# Side-chain swaps in a nanobody against a bacterial toxin

The target was a bacterial toxin, possibly a single domain of it: MPDTPSFFVHEKADSDLEVIFDYSVERFGFSRAVNYVRAIEAMFNELASNPGSGKSFDPHRPHYLLKRVESHFIYYGVCENGIEVFRILHERMLPSRHLTGDLS

The starting nanobody, numbered sequentially along its chain, was: EVQLVESGGRLVRTGGSLRLSCAASGFPGDPFAMGWFRQAPGKEREVVAAIFVGIGRLWHADFVKGRFTISRDNAKNTVYLQMNSLKPEDTAVYYCAALLYDGPDPDDEEGFYWGQGTQVTVSS

Folding the sequences together gives this model.
């Protein structure tokens, strides 16, 4: 039987999840925080099964992809049997990347 | 059918210890999260602790850190709450809850499965 596609969460991305959850609990309450992180983790499983569905965001590193989930971007790479998650950053936490088009 | 059955609630003295159990059955697969909530008379229900099953992360509310510990026995799909250094303020009905990966609208408590609760009473 072929292996089921899987995901690996790197240390920085794991820390990103912790920060997201803790902030969300404080601001919006436990139930909303849990549902939000659930949506993020569900996206990991979707990307593991269809790694190419994300978008390239750096033409010099085309194997690095991103995918939006709610108000965050998952930054990930494709590996032989799934994906590696490098970071999970709020859409507003990368203003230089979002402003690059404005400065060009 | 998902069912959650709490047990272990009873009367204990201040400073005592107690372990609650939550036996879960009927899950189509591993849940996304399981946890414990409590509700004292006249107060809103509040989260006590949680475990995120897939990533293995534990979480405890600040008011119980150092005193309560959540754990899970994966083989039996049972979640525990070890409660130490109990105070009268811990008196409440304790509820087990679970959240599946699939489910009703996110951000809606309708997506949680709840047990019936177990009473913990801490006397002075």
């Amino acid at each position: 039987m072929p292996d089921t596609p899987s995901f690996f969460v790197h240390e920085k991305a794991d820390s990103d999840l912790e920060v997201i959850f803790d902030y969300s609990v404080e601001r919006f309450g436990f139930s909303r925080a849990v549902n939000y992180v659930r949506a993020i983790e569900a996206m990991f499983n979707e990307l593991a099964s269809n790694p190419g569905s994300g978008k390239s965001f750096d033409p010099h590193r085309p194997h690095y992809l991103l995918k939006r989930v709610e108000s965050h971007f998952i930054y990930y790479g494709v590996c032989e049997n799934g994906i590696e998650v490098f970071r999970i950053l709020h859409e507003r936490m990368l203003p230089s990347r979002h402003l690059t088009g404005d400065l060009s | 059918e998902v069912q959650l059955v709490e047990s272990g609630g009873r009367l204990v003295r201040t400073g005592g210890s107690l372990r609650l159990s939550c036996a879960a059955s009927g899950f189509p697969g591993d849940p996304f999260a399981m946890g414990w909530f409590r509700q004292a008379p006249g107060k809103e229900r509040e989260v006590v602790a949680a475990i995120f099953v897939g990533i293995g992360r534990l979480w405890h509310a600040d008011f119980v850190k150092g005193r309560f510990t959540i754990s899970r026995d994966n083989a039996k799909n049972t979640v525990y709450l070890q409660m130490n250094s109990l105070k009268p303020e811990d008196t409440a009905v304790y509820y087990c809850a679970a959240l599946l990966y699939d489910g009703p609208d996110p951000d809606d408590e309708e997506g949680f499965y709840w047990g019936q609760g177990t009473q913990v009473t801490v006397s002075s």

All structures and all gains, losses and ties in binding were computed, not measured.

1. The first variant carried F52E in CDR2, where the phenylalanine had rested against the target's F21 and V34. The swap was predicted to render the binder far less potent at binding. No reliable pose emerged, probably because a charged carboxylate is costly to bury against nonpolar side chains. The starting nanobody remained the working design.

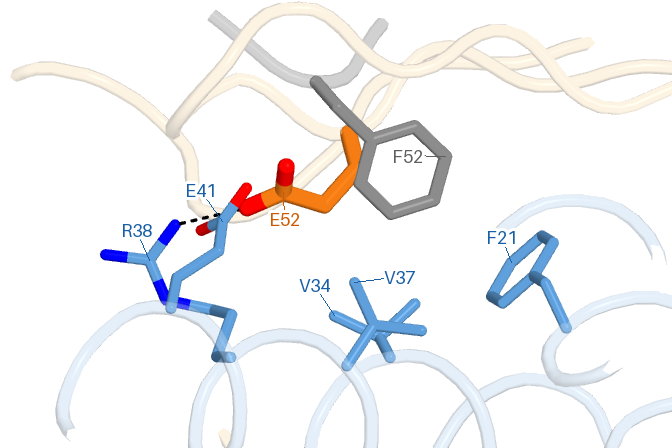
F52E beside target F21, V34, V37, R38 and E41, with the old side chain gray, the new one orange and target residues blue. In every panel, a dashed line is a polar contact in that particular model; the description keeps to bonds found in a majority of the models.

2. F32I/I55Y/Y101R/P106D spanned all three CDRs. F32 in CDR1 had covered target V34, V37, R38 and E41. I55 had grazed target E41, Y101 had leaned on it, and P106 had met target N35. In this binder, the swaps sharply reduced predicted binding and were discarded. The pose shifted: Y55 reached target F7, E41 and N45, but I32 kept only R38, and R101 and D106 found no steady partner. Lost packing may explain the drop, though no single swap could be blamed.

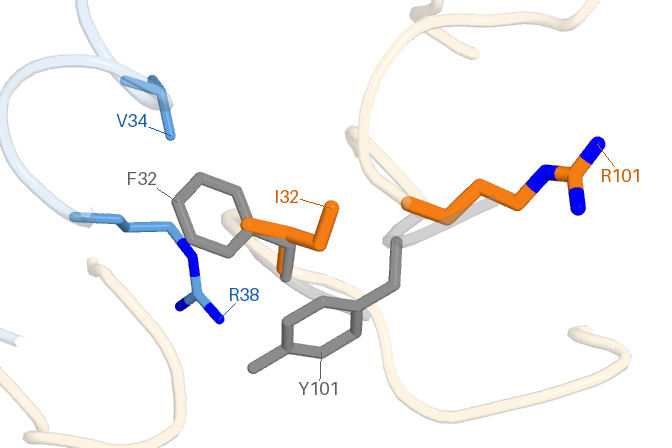
F32I and Y101R near target V34 and R38, with the old binder laid onto the new pose.

3. P106T replaced the CDR3 proline that sat against target N35. Carrying it, the binder was expected to be about as strong as the working design, so proline stayed. T106 formed a backbone hydrogen bond to N35, and binder R57 picked up target L17. The new bond may simply have offset the lost packing.

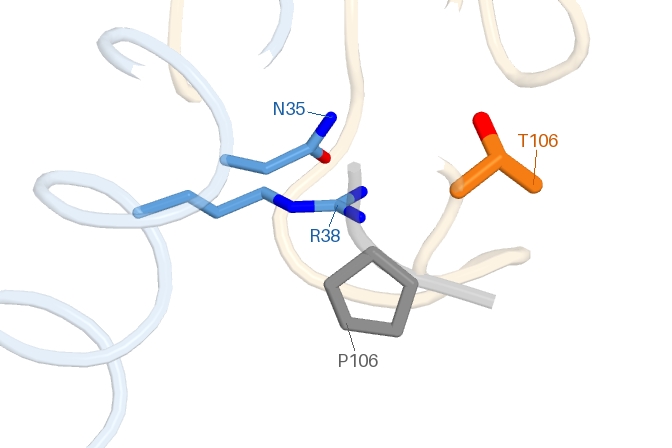
P106T beside target N35 and R38.

4. F32Q changed only the CDR1 ring lying across target V34, V37, R38 and E41. Modelled engagement of the target waned, and F32 was retained. Glutamine touched only R38, and despite some new contacts nearby, binder W59 lost target F30 and binder L99 lost R38. A flexible polar chain seemed a poor substitute for a broad ring on this helix.

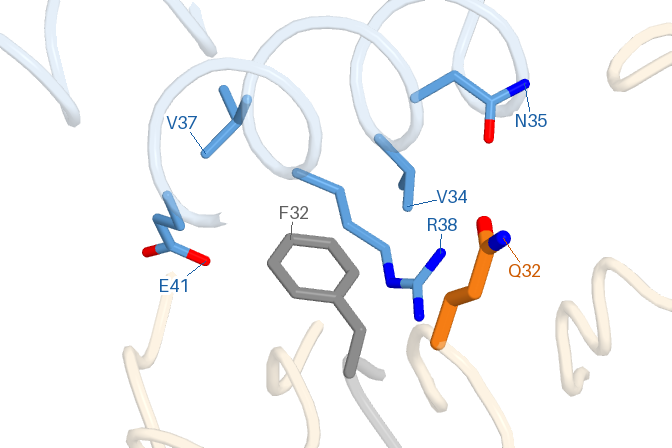
F32Q among target V34, N35, V37, R38 and E41.

5. G54K/D105A altered a CDR2 glycine that skimmed target E41 and a CDR3 aspartate with no stable contact. The pair rendered the binder more potent in the prediction and entered the working design. K54 lay against target F7, while A105 lightly touched N35 and R38. Either lysine's long hydrocarbon stem or the removal of an acid could have helped.

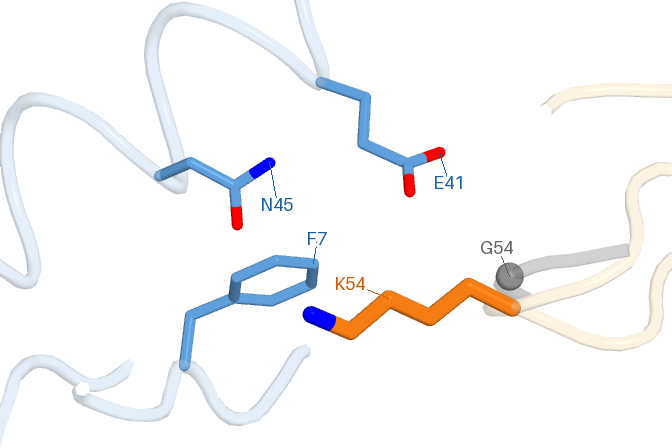
G54K near target F7, E41 and N45.

6. A105P exchanged the new alanine, which only brushed target N35 and R38. In this binder, the swap did not appreciably alter computed binding, and alanine was kept. Proline made the same faint contacts, suggesting that the loop tolerated a rigid residue here without profiting from it.

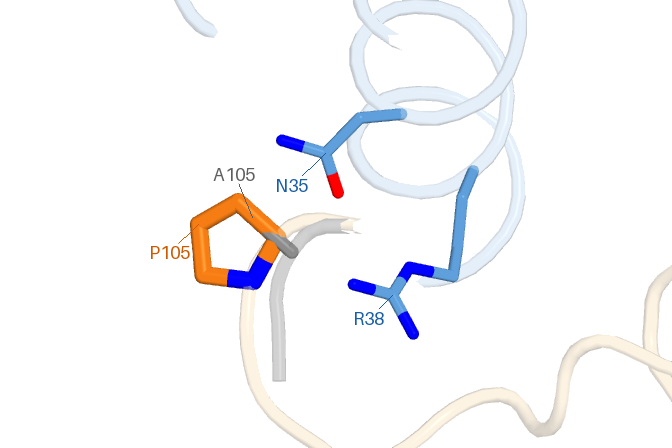
A105P beside target N35 and R38.

7. Next came A50M/W59L/P106T/D107N. In CDR2, A50 had touched target F30, and W59 had covered F21, V25 and F30 while hydrogen bonding to D22. In CDR3, P106 had met target N35 and D107 had grazed S31. With these swaps, the binder was predicted to be weaker than the working design and was set aside. M50 kept target F30, T106 bonded to N35 and N107 reached R32, but L59 lost V25 and D22. Leucine lacks tryptophan's breadth and ring NH, making it a plausible but unproven cause.

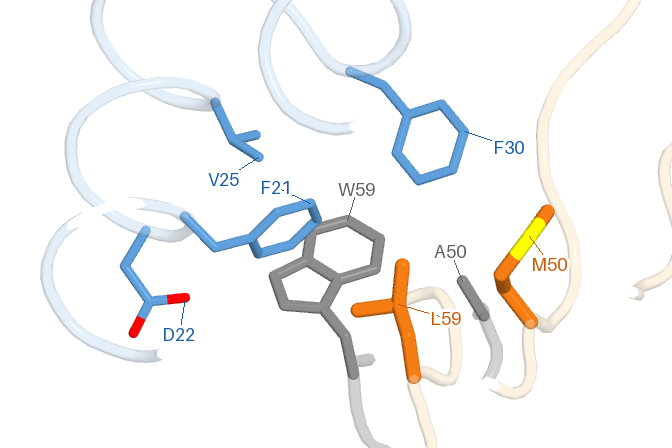
W59L and A50M against target F21, D22, V25 and F30.

8. I55L reshaped a CDR2 side chain that had scarcely reached target L17 and E41. Predicted engagement intensified, and the swap joined the working design. L55 settled against target F7, L17 and E41. As the two residues are isomers, the gain probably came from shape, with leucine branching farther from the backbone.

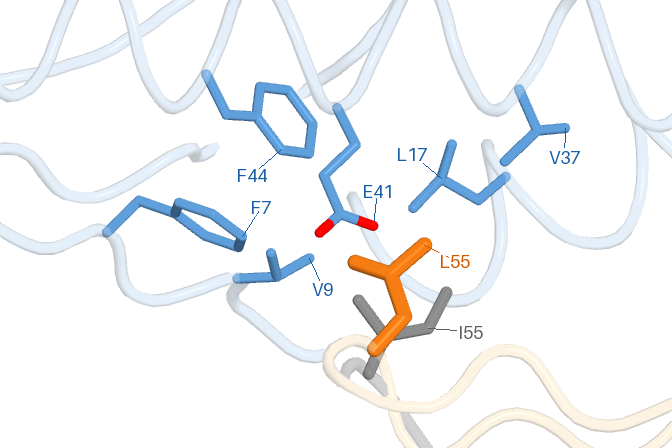
I55L among target F7, V9, L17, V37, E41 and F44.

9. K54R/L100R/Y101F/P106T followed. K54 had lain against target F7 and E41, while in CDR3 the L100 backbone had bonded to target R38, Y101 had bonded to E41 and P106 had touched N35. The combination rendered the binder far less potent in the model and was dropped. R54 traded its packing for a hydrogen bond to target N45, F101 rested on E41 and A42, and T106 bonded to N35. R100 kept the backbone bond but brought a positive charge near target R38. That charge or the lost F7 contact may have been responsible.

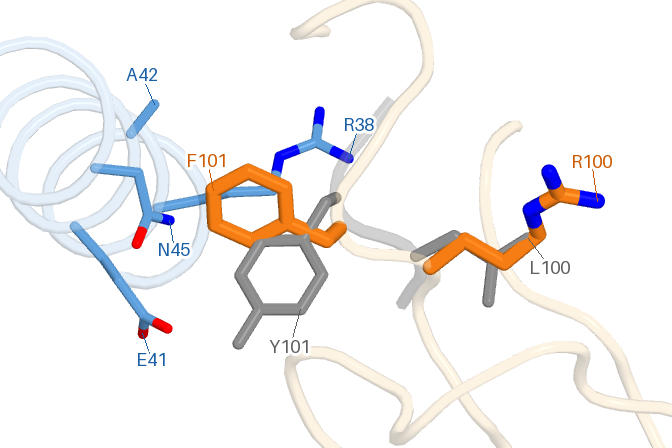
Y101F and L100R near target R38, E41, A42 and N45.

10. Y101R/A105I replaced the tyrosine bonded to target E41 and the alanine brushing N35 and R38. Together they left predicted binding about the same and were not adopted. R101 formed a salt bridge with E41, and I105 leaned on N35. One polar link to E41 apparently stood in for another.

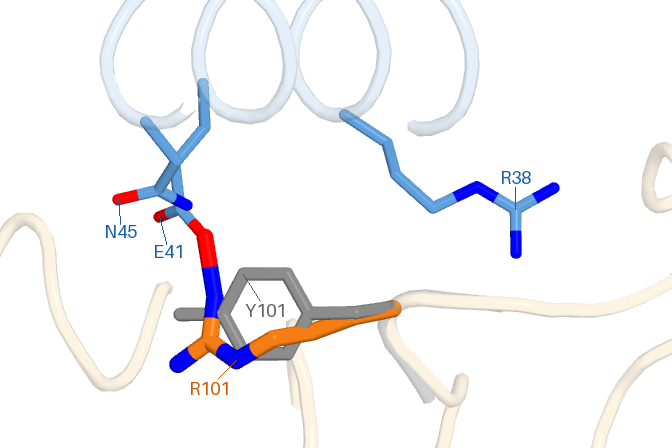
Y101R beside target R38, E41 and N45.

11. R57L removed a CDR2 arginine that formed salt bridges with target D14 and E18 and bonded to the D14 backbone. Carrying leucine, the binder was computed to be much like the working design, which stayed unchanged. L57 nestled against target L17 and E18, and binder L55 reached target F44. Exposed salt bridges compete with water, so nonpolar contact may have been an even trade.

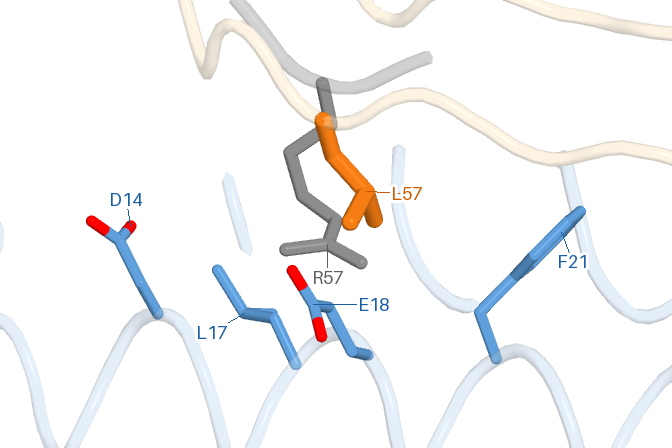
R57L near target D14, L17, E18 and F21.

12. L100F/G103P/P106V/F112Y lay entirely in CDR3. The backbones of L100 and G103 had bonded to target R38, P106 had touched N35, and F112 had rested on F30. Engagement weakened in the prediction, and the variant was abandoned. F100 kept its bond, but P103 and the neighbouring P104 lost theirs to R38. V106 had no lasting contact, and Y112 only skimmed target F30 and V34. A distorted loop was one possible explanation, and looser packing on F30 another.

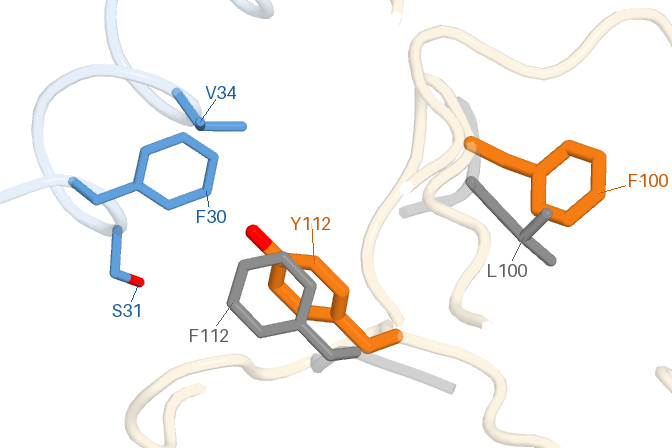
F112Y and L100F with target F30, S31 and V34.

13. A50Y/L100W enlarged the alanine facing target F30 and the leucine whose backbone held R38. The swaps were predicted to render the binder much less potent, and neither was kept. Y50 contacted target F21, F30 and D22, and W100 preserved the backbone bond. However, the pose moved, and binder F32 left target V34, R38 and E41 for L17 and F21. The added bulk probably did not fit the original arrangement.

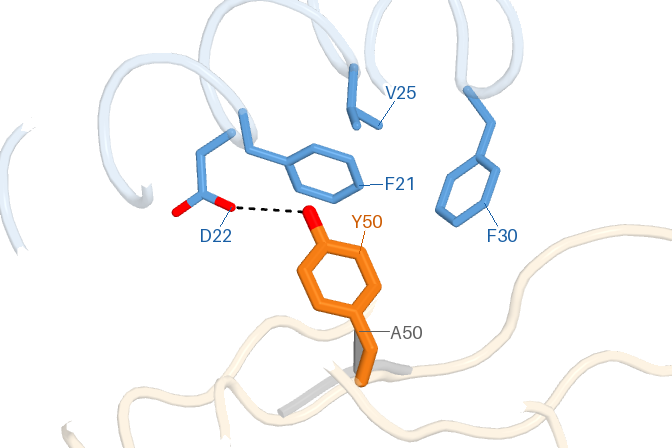
A50Y near target F21, D22, V25 and F30, with the old binder laid onto the new pose.

14. L55K put a charge where leucine had contacted target F7, L17 and E41. In this binder, it greatly reduced modelled binding, so leucine stayed. K55 turned to a salt bridge with target D14, while binder K54 lost F7 and binder R57 lost its bond to the D14 backbone. The new ion pair apparently could not repay the loss of nonpolar packing.

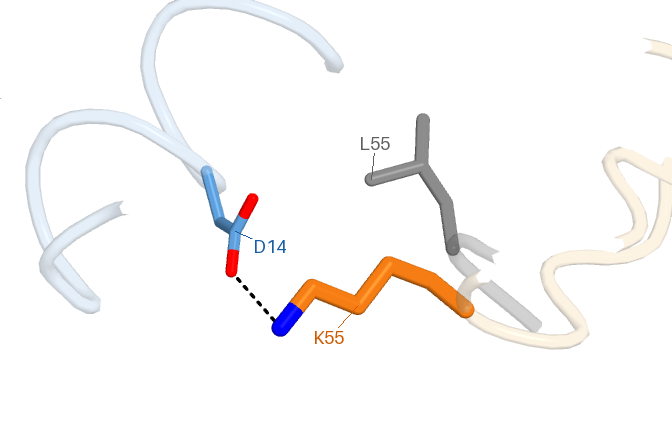
L55K beside target D14, with the old binder laid onto the new pose.

15. F52I/R57L/Y101F/P106T combined one new swap with three seen earlier. F52 had covered target F21, V34 and V37, R57 had paired with D14 and E18, Y101 had bonded to E41, and P106 had touched N35. Carrying all four, the binder was predicted to be stronger and became the working design. I52 kept target F21 and V37, while L57 spread across L17, E18, F21 and V37. F101 lay on target R38, E41 and A42 and gained a backbone bond to R38, and T106 made one to N35. Since R57L and P106T had each been neutral alone, the swaps may have cooperated, perhaps with the smaller I52 making room for L57.

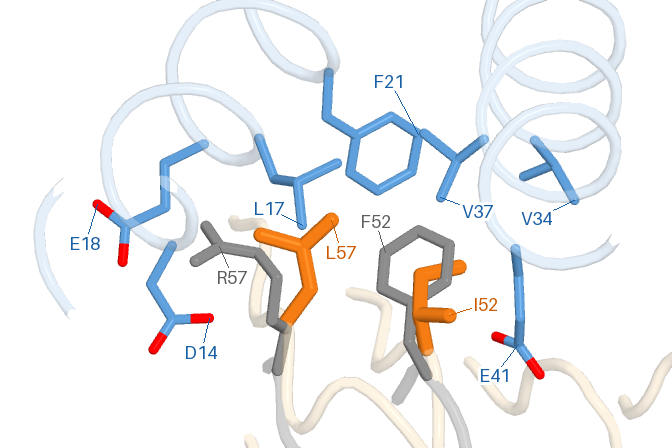
R57L and F52I among target D14, L17, E18, F21, V34, V37 and E41.

16. G103R added a long side chain to the CDR3 glycine whose backbone bonded to target R38. Computed engagement persisted essentially unchanged, and glycine was retained. R103 found no steady partner, and binder P104 and T106 lost their backbone bonds. New hydrogen bonds from binder K54 to target N45 and from binder A105 to N35 may have compensated.

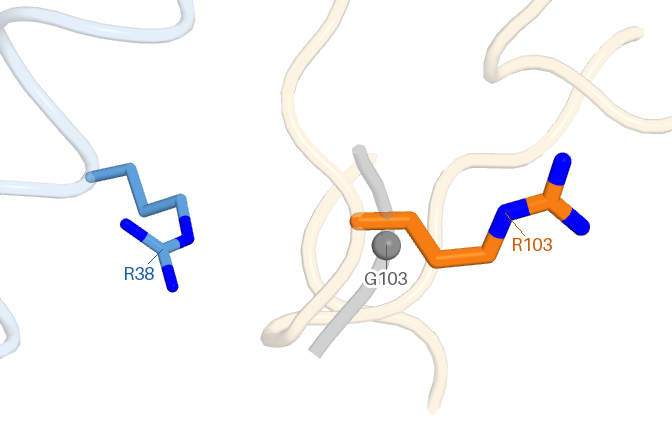
G103R beside target R38.

17. F32L/T106S/D108E/F112N changed the ring covering target V34, V37, R38 and E41, two CDR3 residues with backbone bonds to N35 and S31, and the ring on target F30. These swaps rendered the binder far less potent in the prediction and were rejected. L32 touched only R38, and the other three lost steady contact. Removing two aromatic rings probably mattered, although their effects were not separated.

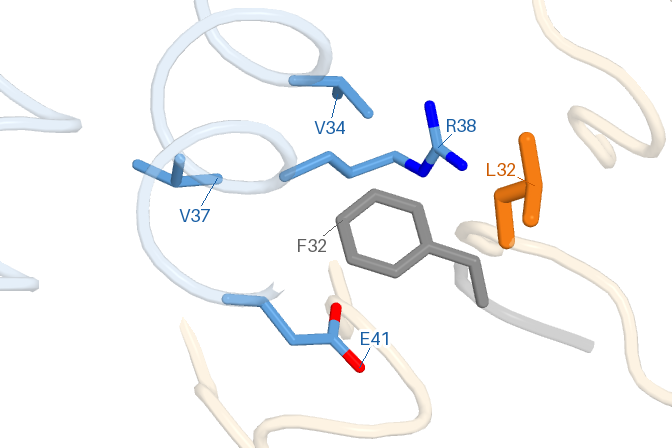
F32L near target V34, V37, R38 and E41.

The best design was variant 15, which carried F52I/G54K/I55L/R57L/Y101F/D105A/P106T. It had a confidently modelled interface and was predicted to bind far better than the start.

Its sequence was: EVQLVESGGRLVRTGGSLRLSCAASGFPGDPFAMGWFRQAPGKEREVVAAIIVKLGLLWHADFVKGRFTISRDNAKNTVYLQMNSLKPEDTAVYYCAALLFDGPATDDEEGFYWGQGTQVTVSS

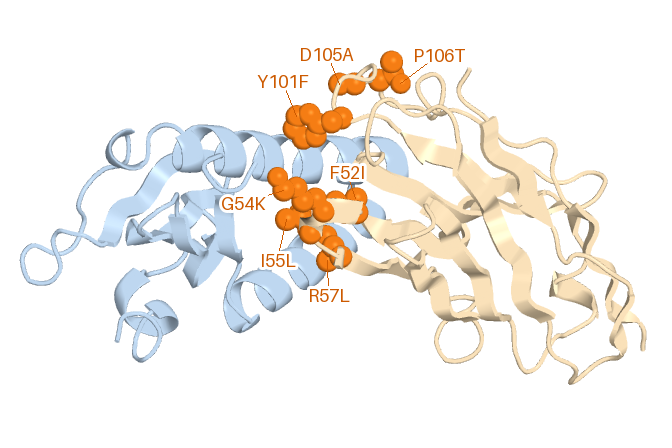
The whole final complex, with the target pale blue, the binder pale orange and side chains that differ from the start as orange spheres.

Overall, the predictions favored nonpolar coverage of the target's helices. Binder position 32 appeared to need its phenylalanine over target V34, V37, R38 and E41, since all three variants replacing it fared worse. Target F30 was surrounded by binder F37, V47, A50, W59 and F112. Keeping position 50 small and retaining W59 and F112 was favored, although that evidence came only from combined swaps.

In CDR2, the predictions preferred leucine at 55, against target F7, L17 and F44. Beside it, the best design placed K54 on target F7 and the aliphatic I52 and L57 on F21 and V37. CDR3 laid F101 across target R38, E41 and A42 and otherwise relied largely on backbone hydrogen bonds to R38, N35 and S31, with some freedom at positions 103 and 105.

The predictions argued against an acid at binder position 52, a lysine at 55, and bulky rings at 50 and 100 together. Added salt bridges never accompanied a predicted gain, whereas closer nonpolar packing accompanied each one.